Nanobody swaps against a WYL domain-containing protein

The starting design is a 119-residue nanobody that sits against a WYL domain-containing protein from an uncultured Selenomonas species, using both its loops and its framework. All structures and binding effects here are model predictions, and experiments could show something different.

Target sequence: MDKFCTIYMYSGACVTVKFAADTSLMDALVDWFGKSFRIKEEGDGKMLVTLKCNEEAMKYWALQYGDCIEIMEPERLRAAVREVVERMAKKYADCPASPVQSF

Starting nanobody: QVKLQESGGGLVQPGESLTLSCAVSVRPNNFDLYGWYRQAPGKQREMVASIFRSGSTKYLDSVKGRFTVSRDNTKNTVKLQMNSLKPEDTAIYYCNAFESEDGEVDAYWGQGTQVTVSS

Here is the predicted structure of the unmutated complex.
């Protein structure tokens, strides 16, 4: 029952994770998780993916895919990802991507 | 055991059309999602179109309006109509199918069919 828990070599208990993803990511999901997930159509070319995985591993995995993945459950994992994204946004807030540097 | 067989590839001129077909050997399996992917030499494979059992579709932005995916669940076939072909559509095109059952996804890939649009 722990075949979902082996990404990034993490060990320990697995939790059920649900996330939204574009169908264009299906082959990547098979590469990362093998066969061990379910999909459900969510509309607009999106699918809801359900799998079991180590929670900490999933946090890093979701961040790797940026805005292509949205963690839905468990709420604590969704919140953990949100906190990382917020800290990242602060670190890049003074990046001159929008303002002209010659100011 | 499950085999996907693409057909309909070939060499065409810009602006012409091709229809790709993908036949699935096993019935009455109803796959949750079919996809068409393509890969040009030296490039990453990309999804071109997908279609759920419900008929809902998704397309790569560069092919929207030119390509149409369809499926016939009674014949276990999926087709890709490719209109207004451009040289940049040149690639090997792969059909795949996914089914989700009992907490597992089974994925099946065809061997690919070459589409070449002369420049």
């Amino acid at each position: 029952m722990d075949k979902f828990c082996t990404i990034y070599m993490y060990s320990g208990a697995c939790v059920t994770v649900k996330f939204a993803a574009d169908t264009s990511l299906m082959d990547a999901l098979v590469d990362w998780f093998g066969k061990s997930f379910r999909i459900k159509e969510e509309g607009d070319g999106k699918m809801l993916v359900t799998l079991k995985c180590n929670e900490e591993a999933m946090k890093y995995w979701a961040l790797q895919y940026g805005d292509c993945i949205e963690i839905m459950e468990p709420e604590r994992l969704r919140a953990a990802v949100r906190e990382v994204v917020e800290r990242m946004a602060k670190k890049y807030a003074d990046c001159p991507a929008s303002p002209v540097q010659s100011f | 055991q499950v085999k996907l067989q693409e057909s309909g590839g070939g060499l065409v001129q810009p602006g012409e059309s091709l229809t790709l077909s993908c036949a699935v050997s096993v019935r009455p399996n109803n796959f949750d999602l079919y996809g068409w992917y393509r890969q040009a030499p030296g490039k990453q494979r990309e999804m071109v179109a997908s279609i759920f059992r419900s008929g809902s579709t998704k397309y790569l932005d560069s092919v929207k309006g030119r390509f149409t995916v369809s499926r016939d669940n009674t014949k276990n076939t999926v087709k890709l109509q490719m209109n207004s072909l451009k040289p940049e559509d040149t690639a090997i095109y792969y059909c795949n199918a996914f089914e989700s059952e009992d907490g597992e996804v089974d994925a099946y890939w065809g061997q690919g069919t070459q589409v070449t649009v002369s420049s």

Numbering runs sequentially along each chain, with no antibody scheme. The nanobody's framework meets a target helix: its M47 rests on S24, its Y37 and W109 lie against D27, and its R45 forms a salt bridge with that aspartate. Binder L33 in CDR1 and S50 and F52 in CDR2 gather around target T23, with F52 and S54 also reaching target E41. CDR3 covers target M26 with F98, then runs alongside the target's K35 to I39 stretch, making backbone hydrogen bonds. Each round modifies the parent, the best design so far, and is judged against it.

Round 1 combines F52H in CDR2 with F98Y in CDR3, and ranks worse. In the parent, F52 lies against target T23, E41 and K46, and F98 against target M26. Both replacements are more polar rings, but the variant has no reliable pose and the cost cannot be assigned to either. The starting design stays.

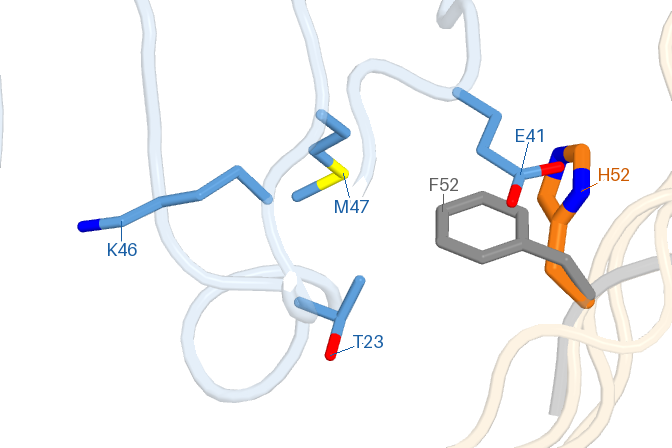
F52H laid onto the parent's pose near target T23, E41, K46 and M47, with the old side chain gray, the new one orange and target residues blue. Dashes in these pictures mark polar contacts in a single prediction; the discussion ignores those that don't recur across predictions.

Round 2, V105I in CDR3, ranks about level with the parent. Valine hydrogen-bonds through its backbone to target K35 and leans on F37. Isoleucine keeps both contacts, adds a backbone bond to F37 and extends its packing to K35 and I39. The extra carbon evidently fits, but the added contacts bring no advantage and the swap is not kept.

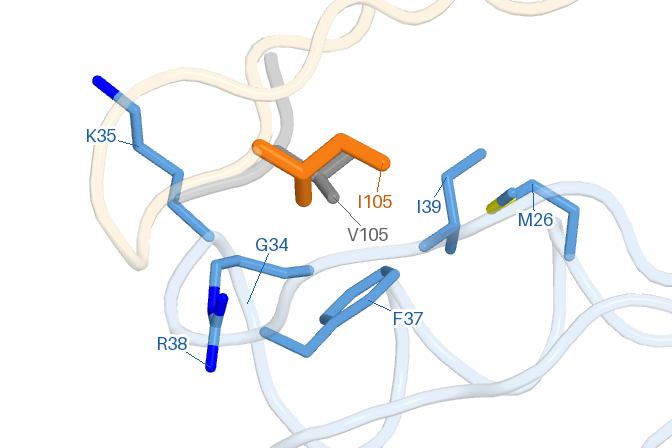
V105I beside target K35, F37 and I39.

In round 3, S50F is predicted to weaken binding. This CDR2 serine hydrogen-bonds to target T23. Phenylalanine lacks the hydroxyl and is much bulkier, so it probably crowds a close polar contact, though no dependable pose emerges to confirm that.

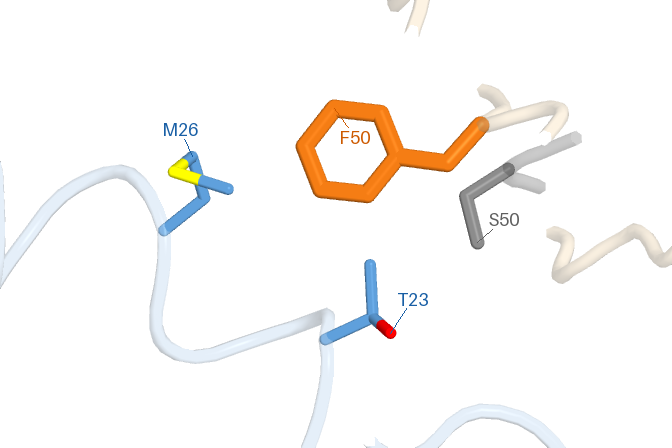
S50F near target T23 and M26.

Round 4 makes F52Y, and the predicted effect is negative. The only addition is a hydroxyl on the ring that sits among target T23, E41 and K46. The placement of the variant is uncertain, but I would infer that this site has little room, or no good partner, for a polar ring tip.

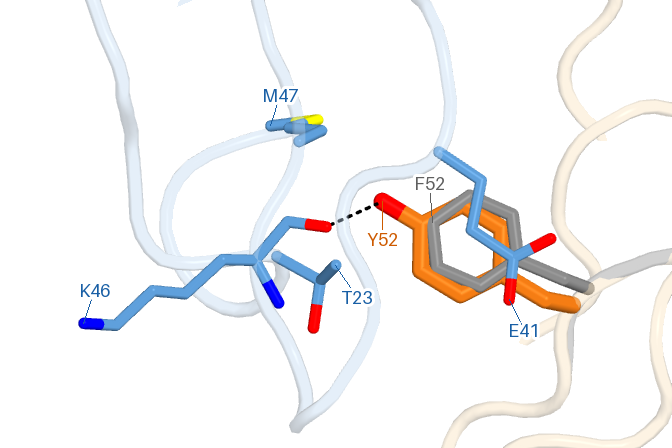
F52Y among target T23, E41, K46 and M47.

Round 5 pairs S50T with S100T and is predicted to destabilize the complex. The binder's S50 bonds to target T23, and its S100, in CDR3, to the backbone of target I39. Threonine retains the hydroxyl but adds a branching methyl, which might misalign either bond. Without a trustworthy pose, we cannot say which.

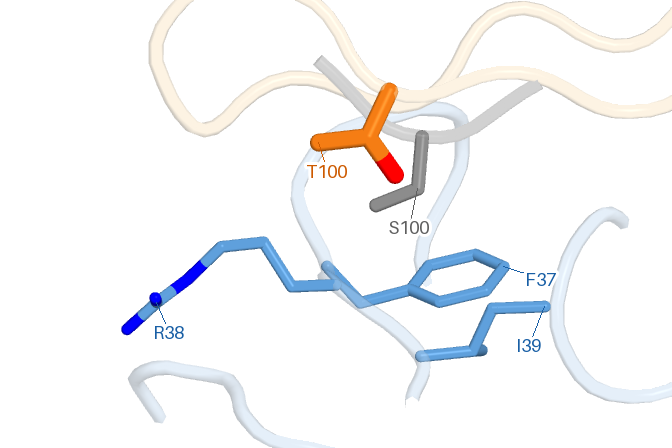
S100T beside target F37, R38 and I39.

Round 6 brings E104W into CDR3, and it ranks worse. The glutamate lies against target K35, an acid beside a base. Tryptophan removes that charge complementarity and adds a large ring. Either could matter, and the model does not settle on a pose.

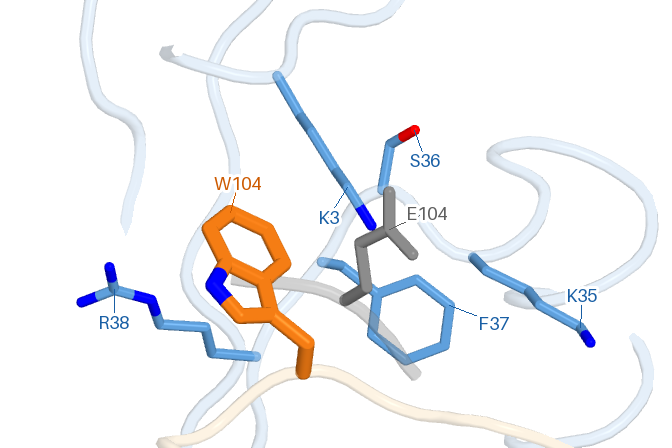
E104W near target K35, S36, F37 and R38.

In round 7, S50D with G103R is predicted to diminish binding. In the parent, S50 bonds to target T23 and G103 makes a backbone bond with target F37. The aspartate may put a charge in a sheltered spot, while the arginine could repel target R38. These remain guesses, since the swaps come together and leave the pose unresolved. The starting design is still the parent.

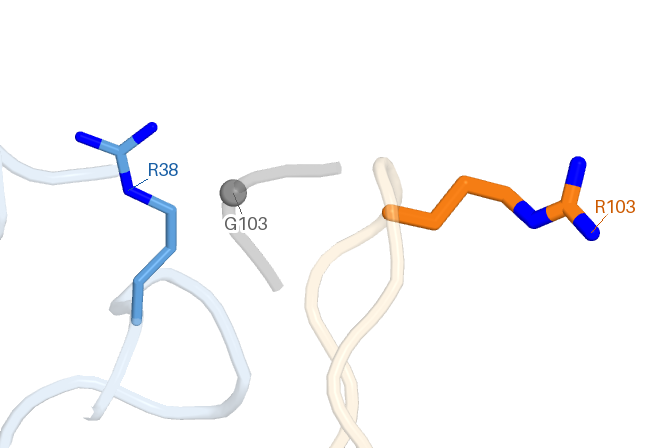
G103R laid onto the parent's pose near target R38.

Round 8, G103D, is predicted to strengthen binding. The glycine's backbone bond to target F37 gives way to a salt bridge between the new aspartate and target R38. This basic side chain appears to favor an acidic neighbor on CDR3, which would also fit the previous round. G103D is carried forward.

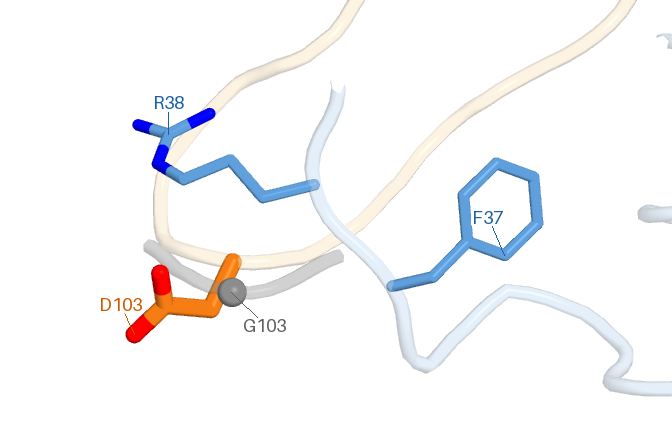
G103D beside target F37 and R38.

Round 9 changes two adjacent CDR2 residues, S56P and T57I, and ranks far worse. The parent's S56 only grazes target E41, D44 and G45, and its T57 grazes G45, so direct contacts hardly explain the loss. The variant cannot be placed reliably. Proline might distort the loop that presents binder F52 and S54, but its effect is not separated from the isoleucine's.

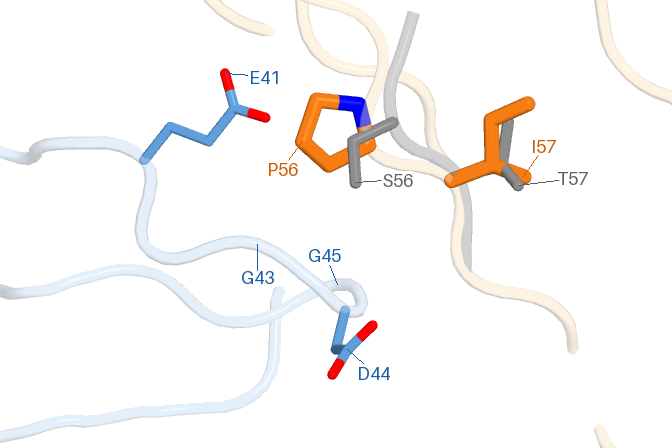
S56P and T57I laid onto the parent's pose near target E41, G43, D44 and G45.

Round 10, F52D with S54F, is predicted to weaken binding greatly. The parent's F52 covers target T23, E41, G45 and K46, and its S54 hydrogen-bonds to E41. No firm pose results. The pair trades a packing ring for an acid near that glutamate and removes a hydroxyl that served it, so both swaps are plausible culprits.

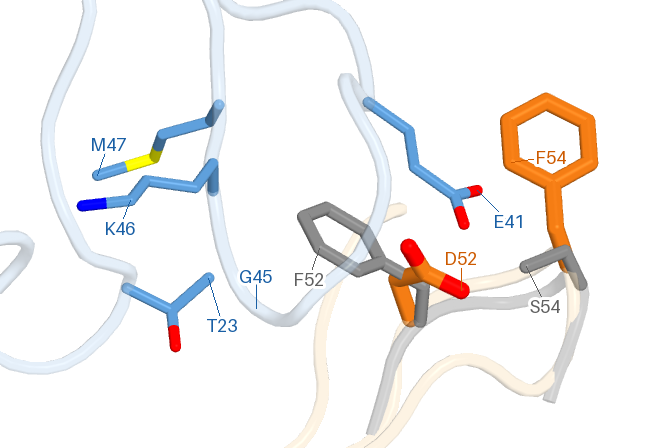
F52D and S54F laid onto the parent's pose near target T23, E41, G45, K46 and M47.

For S100G in round 11, the predicted effect is negative. In this parent the serine makes only glancing contact with target R38 and I39. Glycine removes even that and may loosen CDR3, although the variant's pose is too uncertain to tell.

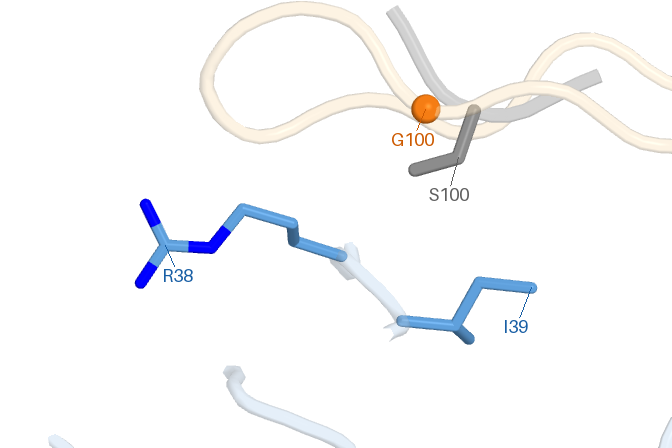
S100G beside target R38 and I39.

Round 12 puts S100N at the same position and is predicted to boost binding. Where serine merely brushed target R38 and I39, asparagine packs against both and hydrogen-bonds to the I39 backbone. Its longer polar side chain seems to span a gap that glycine and serine leave open. Elsewhere, binder L33 picks up target I39, binder K58 meets target D22, and binder E104 forms a salt bridge with target K35. This becomes the parent.

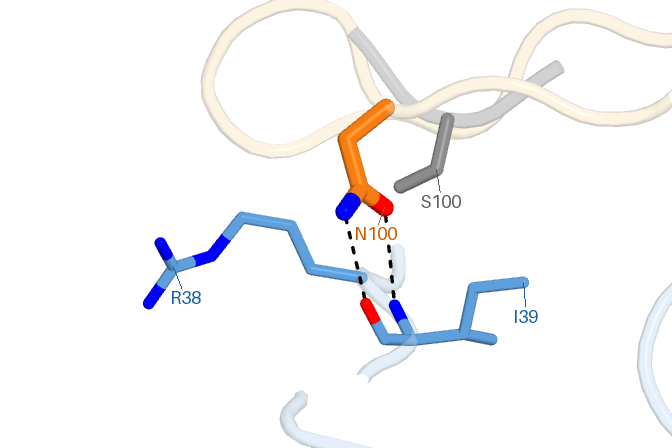
S100N beside target R38 and I39.

Round 13 combines L33M with F52D and ranks far worse. The parent's L33 rests on target T23 and I39, and its F52 on target T23, E41, G45, K46 and M47. The variant has no convincing pose. I suspect the aspartate, which replaces a broadly packed ring and also featured in round 10, but neither swap is tested alone.

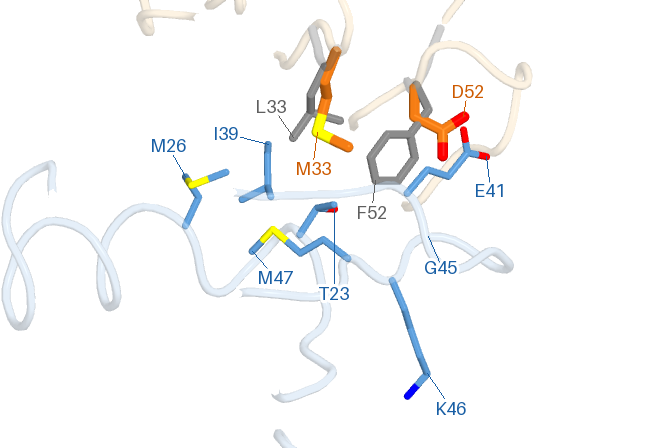
F52D and L33M laid onto the parent's pose near target T23, M26, I39, E41 and K46.

Round 14, V105I with D106S, leaves predicted binding about unchanged. Isoleucine keeps valine's backbone bonds to target K35 and F37 and widens its packing from F37 to include K35 and I39. Serine gives up the D106 salt bridge to K35 and finds no lasting partner, and the binder's E104 loses its bridge too. Gains and losses may cancel, or those bridges may be worth little. Neither swap is kept.

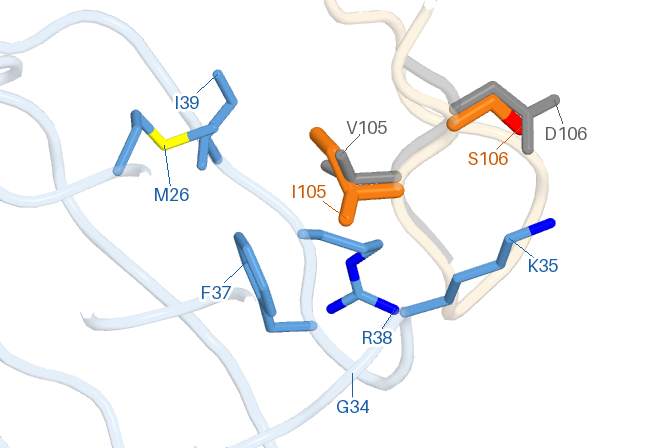
V105I and D106S near target K35, F37 and I39.

In round 15, F98M ranks about the same. Methionine lies against target M26 just as phenylalanine does, suggesting that this contact needs hydrophobic bulk but not necessarily a ring. The parent keeps F98.

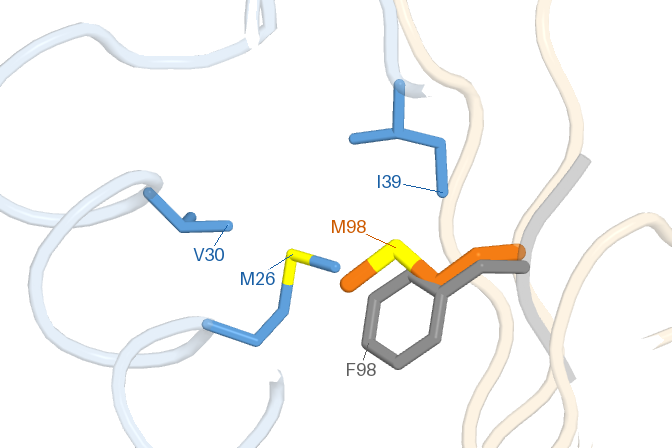
F98M near target M26, V30 and I39.

Round 16, F52L, is predicted to destabilize the complex greatly. Leucine still touches target T23, E41 and G45, but no longer K46 or M47. Neighboring contacts shift as well: binder L33 moves from target I39 to M26, binder M47 leaves target T23 and binder K58 leaves target G45. New contacts from binder D32 to target I39 and from the S54 backbone to target E41 do not compensate. Taken with F52Y, this suggests the site depends on phenylalanine's particular flat, nonpolar shape.

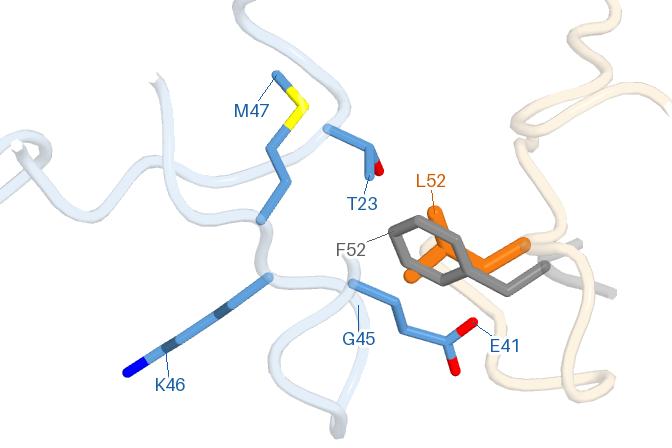
F52L among target T23, E41, G45, K46 and M47.

Round 17 makes K58N in CDR2 and A107Y in CDR3, and is predicted to stabilize the complex. Lysine packs against target D22 and G45, with a salt bridge to D22. Asparagine stays against G45 and exchanges the bridge for hydrogen bonds to target D22, T23 and the G45 backbone. Alanine has no steady contact, whereas tyrosine reaches target M26 and V30 and hydrogen-bonds to D27. Binder S56 also gains a bond to target E41, while binder F52 loses target G45 and K46, and binder E104 loses its bridge to K35. A compact polar network and a newly covered hydrophobic patch could each explain the gain. Both swaps enter the parent.

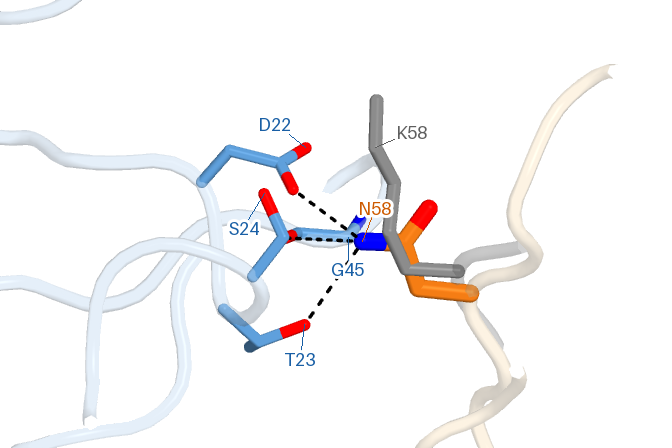
K58N near target D22, T23, S24 and G45.

Round 18, F52R with V105T, ranks far worse. The parent's F52 packs against target T23 and E41, and its V105 against target K35 and F37, with a backbone bond to K35. Both swaps make a nonpolar contact polar, and whatever attraction arginine has for E41 does not rescue the pair. With no reliable pose, their shares of the loss are unknown.

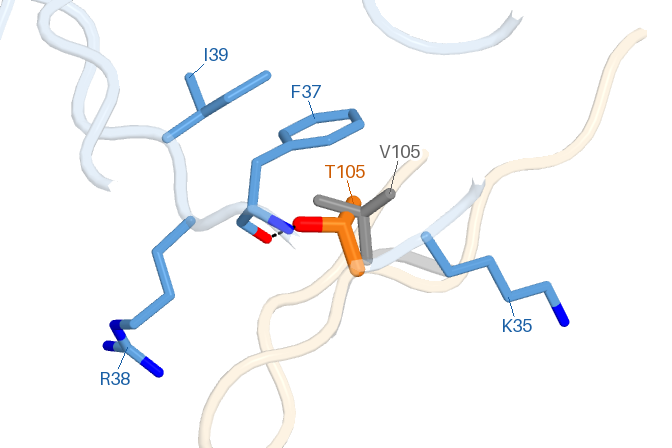
V105T beside target K35, F37, R38 and I39.

Round 19 joins F98Y and V105I, and the predicted effect is positive. Tyrosine keeps phenylalanine's contact with target M26. Isoleucine retains valine's contacts and adds a backbone bond to target F37 and packing on I39. Binder Y107 shifts from target M26 and D27 toward K35, binder M47 reaches target M26, and binder D106 forms a salt bridge with K35. V105I brought no gain on earlier parents, so the benefit may come from the tyrosine, the pairing or the changed surroundings. F98Y is evidently acceptable here, which casts more suspicion on F52H in round 1. Both swaps are kept.

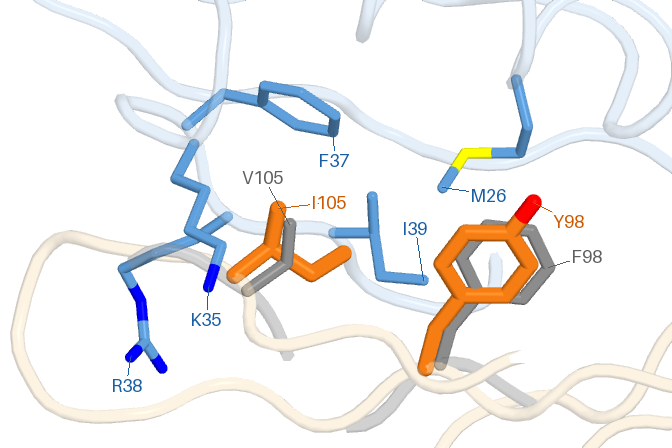
V105I and F98Y near target M26, K35, F37, R38 and I39.

That design is the best overall. It carries K58N, F98Y, S100N, G103D, V105I and A107Y, ranks far better than the start, and has a confidently predicted interface.

Final nanobody: QVKLQESGGGLVQPGESLTLSCAVSVRPNNFDLYGWYRQAPGKQREMVASIFRSGSTNYLDSVKGRFTVSRDNTKNTVKLQMNSLKPEDTAIYYCNAYENEDDEIDYYWGQGTQVTVSS

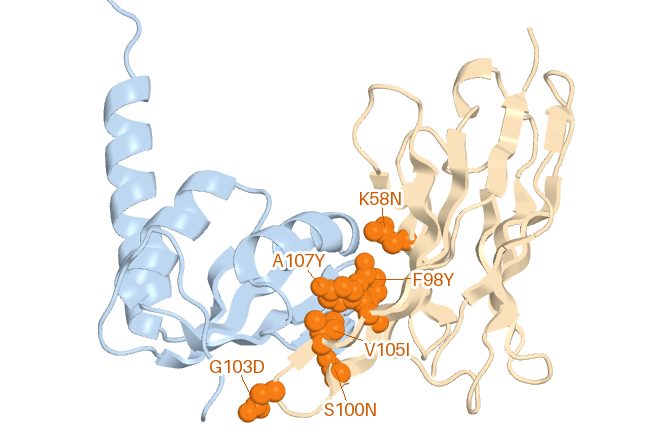
The whole final complex, with the target pale blue, the binder pale orange and side chains that differ from the start as orange spheres.

Around target D22, T23 and E41, the predictions favor phenylalanine at binder position 52, supported by L33 and by small hydrogen-bonding side chains: serine at 50, 54 and 56, and asparagine at 58. On the target helix they favor hydrophobic cover for M26 and V30, supplied by binder M47, Y98 and Y107, with binder R45 pairing with target D27.

Along the target's K35 to I39 stretch, they favor backbone pairing and a branched hydrophobic residue at binder position 105, asparagine at 100 to reach the I39 backbone, and acidic CDR3 residues near target K35 and R38. The individual charge pairs look less fixed. G103D helps when introduced, yet its salt bridge is not among the final contacts, where the binder's N100 and D102 backbone engage R38 instead.

Above all, the predictions argue against replacing F52, since every variant that does so ranks worse. They also disfavor phenylalanine at 50, glycine at 100 and tryptophan at 104. On the weaker evidence of paired swaps, they warn against arginine at 103 and against proline at 56 combined with isoleucine at 57.